# Fitting a helical minibinder to a monooxygenase, side chain by side chain

A protein surface that mixes greasy and charged groups poses an awkward problem. A binder has to cover the nonpolar patches while compensating any polar group it strips of water. This site on the antibiotic biosynthesis monooxygenase from Nitrososphaerota has just such a mixture, spread over helices, strands and loops.

Target sequence: MFVAIVEIVLKDEKKDDFKTWITDSNKTLSKFDGFVSRRLLESRDGGNRIMVEFKDMESFQKMHSSPEHSKFASEIGQFMAQPPQRNFFQVVAE

Starting minibinder, 74 residues: SLTDELWAFSEREGIPIGAVAARLGEMVVEGVKSGRIPERNKNALLEEEILAKDRIEQAITLRIFAVWREEERQ

Computed backbone of the complex, before any changes:
Amino acid sequence: MFVAIVEIVLKDEKKDDFKTWITDSNKTLSKFDGFVSRRLLESRDGGNRIMVEFKDMESFQKMHSSPEHSKFASEIGQFMAQPPQRNFFQVVAE
Amino acid sequence: SLTDELWAFSEREGIPIGAVAARLGEMVVEGVKSGRIPERNKNALLEEEILAKDRIEQAITLRIFAVWREEERQ
Repeated sequence: MFVAIVEIVLKDEKKDDFKTWITDSNKTLSKFDGFVSRRLLESRDGGNRIMVEFKDMESFQKMHSSPEHSKFASEIGQFMAQPPQRNFFQVVAE
Repeated sequence: SLTDELWAFSEREGIPIGAVAARLGEMVVEGVKSGRIPERNKNALLEEEILAKDRIEQAITLRIFAVWREEERQ
């Protein structure tokens, strides 16, 4: 299982719009083979992370290099107060 | 570095970086299926591509935000 964690800082006035954007774009993303989940997380202090999970690295790589992903990457910046930070993980224990 | 090579190729050929990354991923998978690439190497090679493309996208993103900040200071 392959995981991407995206640390984001949302513009305060865009938080509700971003929740809608995540829900809508998940409809497209969920059609990719190997898609498990994409969830918008909020910490106690209001910070946000996006957790993306695919069944394996091959299926993630196909989504990550797709035109659909490029479109989403170009759209997401309008909601952000600063550049997102992405980190990638393989699941080594469950 | 693979990051530099992918970016230069994308710019030289006029091919979107996503399409370059997709082709590289296909070559890895096909190489494993054909026996040219050991199965144990598949995930490391795919990860190297994912990280290289991500570095290109991050560099573009940082540039965009830097331009935005410069415009705000005028």

The binder laid its third helix across the site, with its second helix alongside. Each mutant was compared with its parent, the best design up to that point. Every structure, gain, loss and tie described here was computed rather than measured.

## F65Y

Binder F65, on helix 3, rested against target loop residues Q82 and P83. Changing it to tyrosine was predicted to be very harmful. No reliable binding pose emerged, perhaps because the added hydroxyl lacked room or a polar partner.

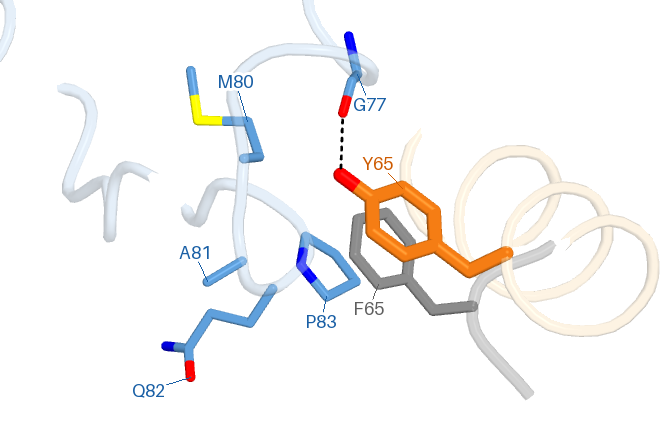
F65Y near target G77, M80, Q82 and P83, with the old side chain in gray, the new one in orange and target residues in blue. Dashes in these pictures mark polar contacts in a single prediction; the discussion ignores those that don't recur across predictions.

## A22D

Aspartate replaced A22, a helix 2 residue that only grazed target Q61 and S65. This mutant badly underperformed the parent in silico, and its placement was uncertain. A carboxylate so close to the target may lose water without gaining a countercharge.

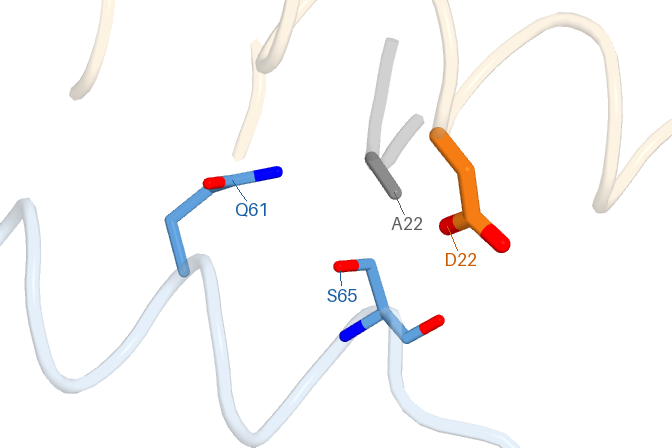
A22D beside target Q61 and S65.

## N43Q and L46G

Both substitutions fell on helix 3, where N43 touched target M57, and L46 lay against target M57, E58 and Q61. Together they were predicted to do severe harm, leaving no convincing complex. Glycine removes a packing surface and tends to loosen helices, although the longer glutamine may share the blame.

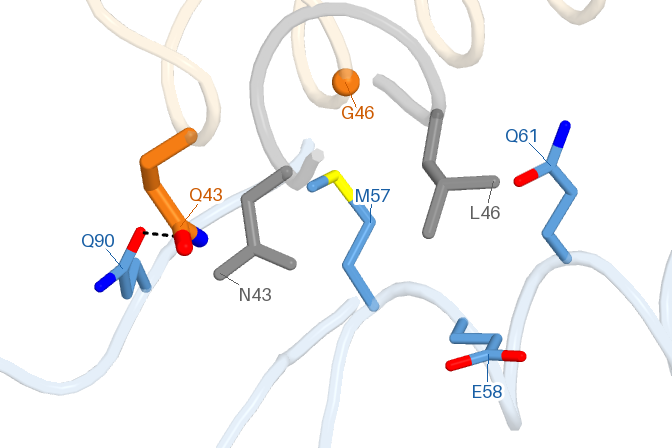
N43Q and L46G with target M57, E58, Q61 and Q90.

## K53H

Binder K53 leaned on target H64 and S65 and hydrogen-bonded to the H64 backbone. With histidine there, the mutant far outperformed the parent in silico and took its place.

H53 kept only the packing against target H64, while farther along the helix F65 gained contact with target G77. A compact ring may let the helix settle better, but the contacts do not readily explain so large a gain.

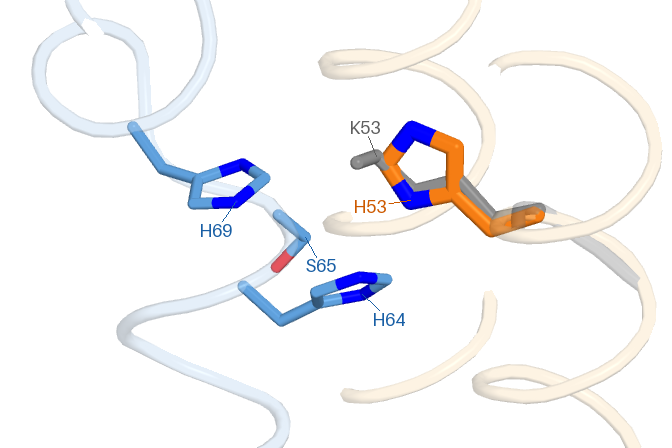
K53H among target H64, S65 and H69.

## E47W

In the new parent, binder E47 lay against target M57. Tryptophan at this position was predicted to be highly harmful. The complex could not be modelled with confidence, possibly because the indole was too bulky for the space.

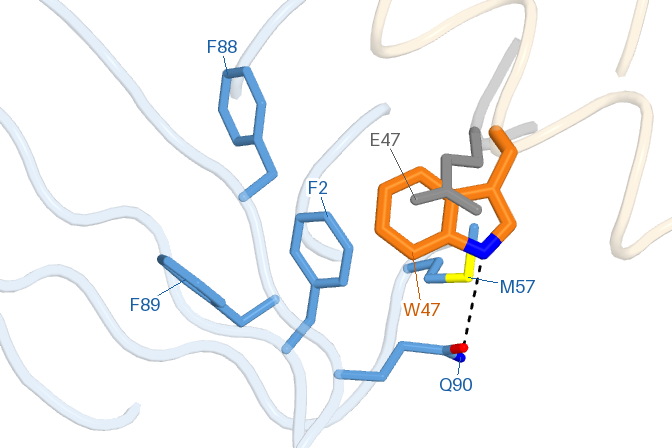
E47W with target F2, M57, F88 and Q90.

## E47V

The same glutamate beside target M57 was next changed to valine. This mutant also underperformed heavily in silico, with no dependable pose. Bulk cannot explain that result, but valine's short, beta-branched side chain may reach poorly and suit the helix less well.

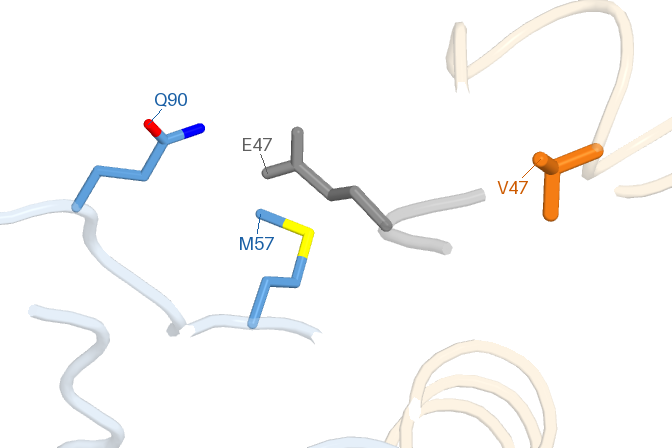
E47V laid onto the earlier design's pose, near target M57 and Q90.

## I50V

Binder I50 nestled among target F2, M57, F60, Q61 and F88. Trimming it by one carbon to valine was predicted to be very harmful. V50 no longer reached target F2 or M57, though binder H53 gained a hydrogen bond to target H64. The smaller side chain probably left this largely hydrophobic pocket underfilled.

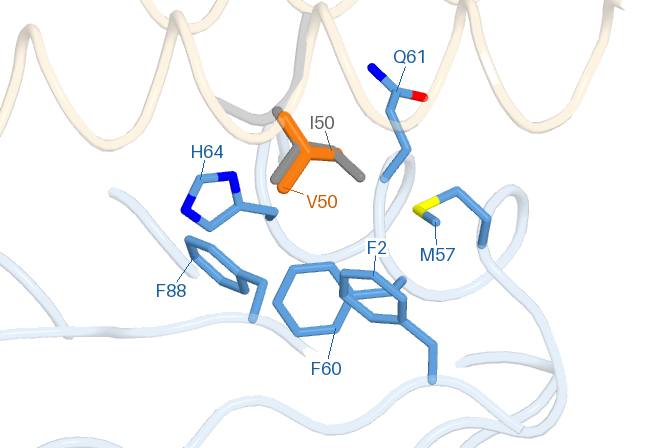
I50V surrounded by target F2, M57, F60, Q61 and F88.

## I50Q

Glutamine then replaced I50 in that same cluster of target residues. The mutant underperformed by a wide margin in silico and had no well-defined binding mode. An amide is likely costly to bury among phenylalanine rings.

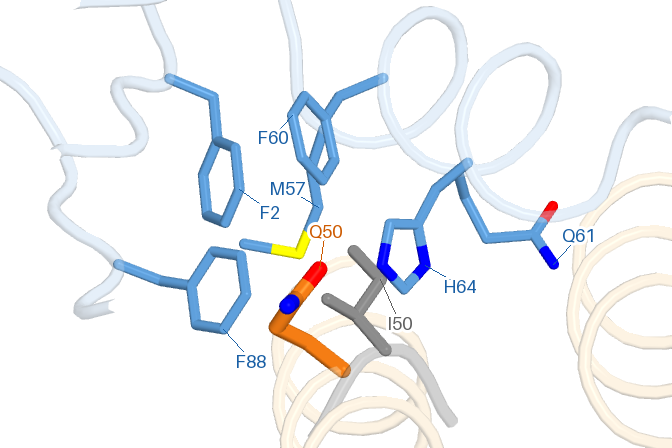
I50Q superimposed on the earlier design's pose, with target F2, M57, F60 and F88.

## E49T and D54K

Binder E49 hydrogen-bonded to target Q61, while D54 formed a salt bridge with target R86 and touched target F88. Substituting threonine and lysine, respectively, was predicted to be severely harmful. No trustworthy pose remained. Repulsion between the new lysine and target R86 is a plausible cause, though neither substitution was tested alone.

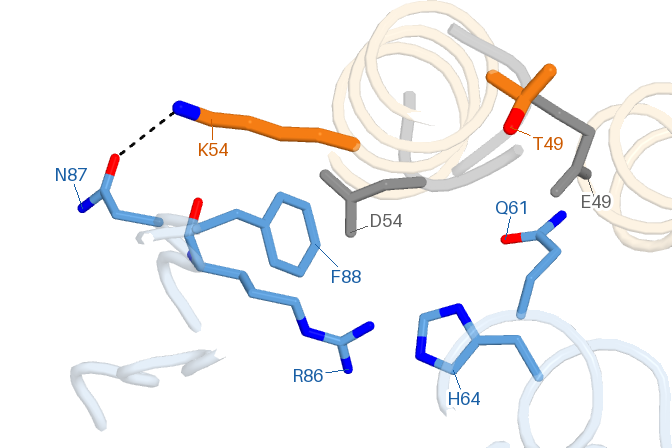
E49T and D54K with target Q61, H64, R86 and F88.

## A21F and L62R

On helix 2, A21 made a backbone hydrogen bond to target Q61; on helix 3, L62 touched target P83. The double mutant outperformed the parent in silico, and both substitutions were carried forward with K53H.

F21 and R62 preserved those contacts. Elsewhere, binder H53 picked up target S65, binder D54 packed against target R86, and binder E57 hydrogen-bonded to target H64, while binder E49 let go of target Q61. This suggests a subtle reseating of the interface, which cannot be assigned to either substitution.

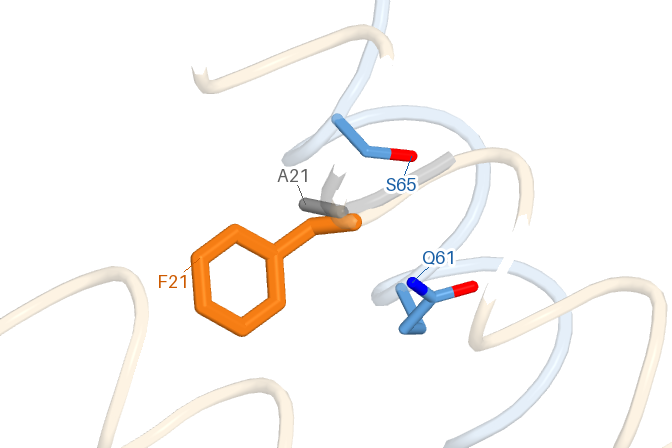
A21F near target Q61 and S65.

## V29L and W68K

Binder V29 contacted target E58, and binder W68 lay on target G77. Replacing them with leucine and lysine was predicted to be harmless but brought no clear benefit, so the parent stayed. L29 still met target E58, whereas K68 merely brushed target G77. The tryptophan's packing may have been dispensable, unless the two changes offset each other.

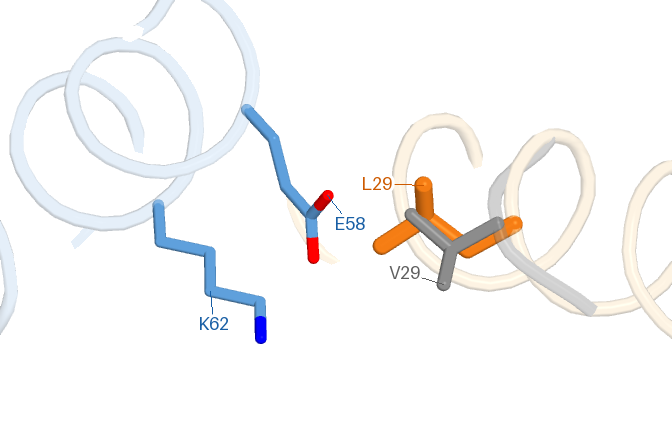
V29L beside target E58 and K62.

## E57Q and F65R

Binder E57 hydrogen-bonded to target H64 and could pair with target R86, while F65 covered target G77, M80, Q82 and P83. The mutant carrying glutamine and arginine at these positions greatly underperformed in silico.

Q57 made no lasting contact, and R65 only skimmed target G77. Binder H53 gained a hydrogen bond to target H64, but binder I50, Q58 and R62 lost their links to target F2, P84 and P83, respectively. Removing both an acid and an aromatic ring apparently loosened much of the helix's grip.

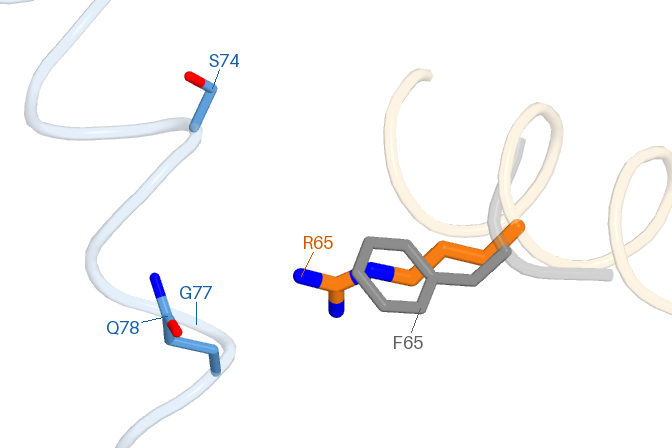
F65R with the old binder laid onto the new pose, near target S74, G77 and Q78.

## G25Q and F65H

Glutamine replaced binder G25, which scarcely reached target Q61, and histidine replaced F65 against target G77, M80, Q82 and P83. The pair was predicted to be strongly harmful.

Q25 packed against target Q61 and K62 and hydrogen-bonded to the target backbone at E58 and K62. Binder H53 also gained hydrogen bonds. However, H65 lost target G77, and binder F21, L46 and D54 gave up interactions with target Q61, M57 and R86, respectively. The new polar contacts may have come at the expense of better packing.

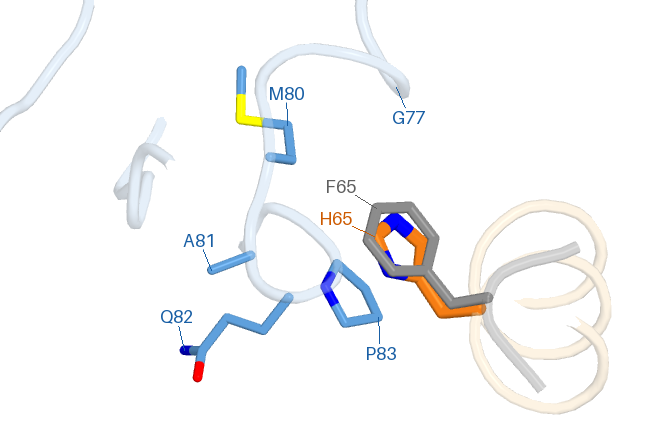
F65H with target G77, M80, Q82 and P83.

## W68R

Binder W68, resting on target G77, was changed to arginine alone. This was predicted to be helpful, and the mutant became the parent. R68 donated a hydrogen bond to the backbone of target G77, near the end of a helix. Arginine's long reach and multiple donors may suit that spot, where lysine had made only glancing contact.

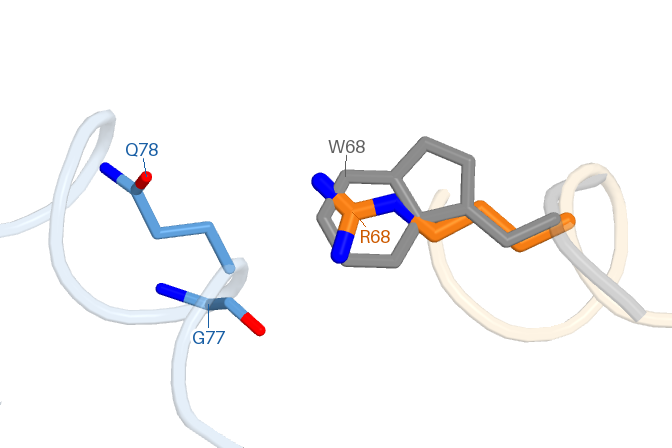
W68R next to target G77 and Q78.

## E47L

Leucine replaced binder E47, which still touched target M57. The mutant matched the parent in silico, more or less, and was not kept. L47 contacted both target M57 and F2. Slimmer than tryptophan and more helix-friendly than valine, leucine may better mimic glutamate's shape, although those substitutions were made in an earlier parent.

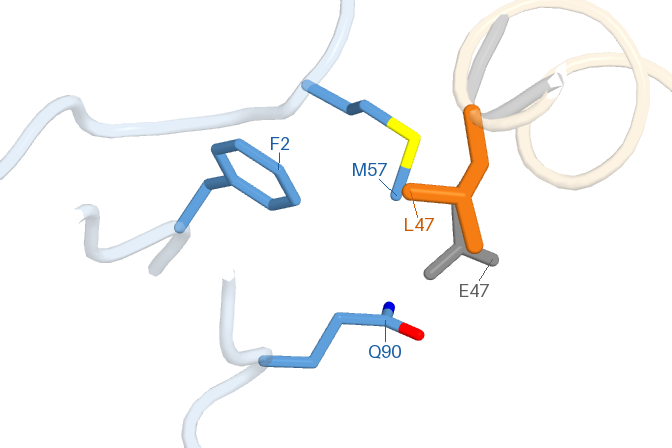
E47L with target F2, M57 and Q90.

## I50S and R68Q

In this parent, I50 sat among target F2, F60, Q61 and F88, and R68 bonded to the target G77 backbone. Switching them to serine and glutamine was predicted to be harmful.

S50 retained only target F88, and Q68 had no consistent partner. Binder L46 lost target M57 and binder Q58 lost its hydrogen bonds to target P84 and R86, though binder E57 gained a salt bridge to that arginine. An emptier pocket and the missing backbone bond could both contribute. The contacts do not explain why the penalty was milder than for I50V.

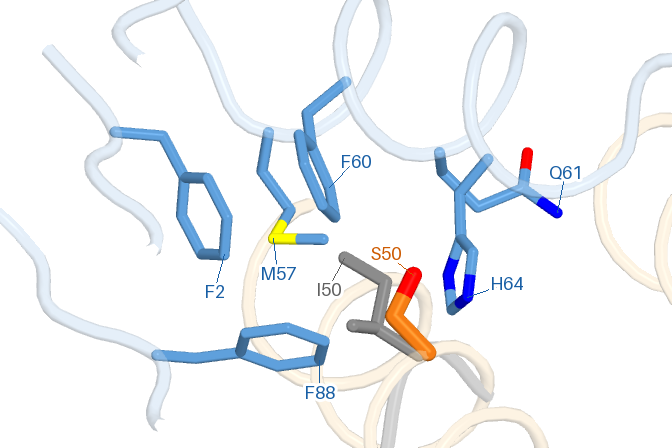
I50S amid target F2, M57, F60, Q61 and F88.

## The resulting design

The best design combined A21F, K53H, L62R and W68R. It far outperformed the starting sequence in silico and had a confidently predicted interface.

Its sequence: SLTDELWAFSEREGIPIGAVFARLGEMVVEGVKSGRIPERNKNALLEEEILAHDRIEQAITRRIFAVRREEERQ

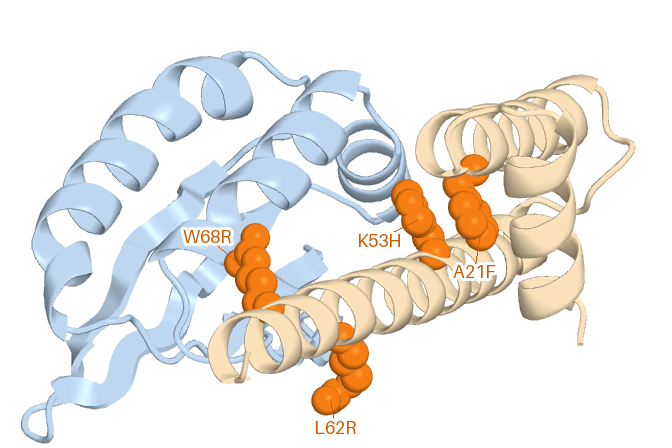
The whole final complex, with the target in pale blue, the binder in pale orange and side chains that differ from the start as orange spheres.

## What this target wants from a binder

The predictions favored a helix with two hydrophobic anchors: isoleucine at binder position 50, filling the pocket of target F2, F60 and F88, and phenylalanine at 65, covering the target loop around P83. The best design also retained L46 against target M57, along with binder K42 and D54 in salt bridges to target E58 and R86, though none was tested in isolation.

Around those anchors, the predictions favored histidine at binder position 53 against target H64, arginine at 68 for the target G77 backbone, and binder F21 and R62 as a pair. Binder position 47 accepted glutamate or leucine.

They argued against smaller or polar residues at binder position 50, tyrosine at 65, aspartate at 22, and tryptophan or valine at 47. On the weaker evidence of double mutants, they also disfavored glycine at 46, lysine at 54, and arginine or histidine at 65.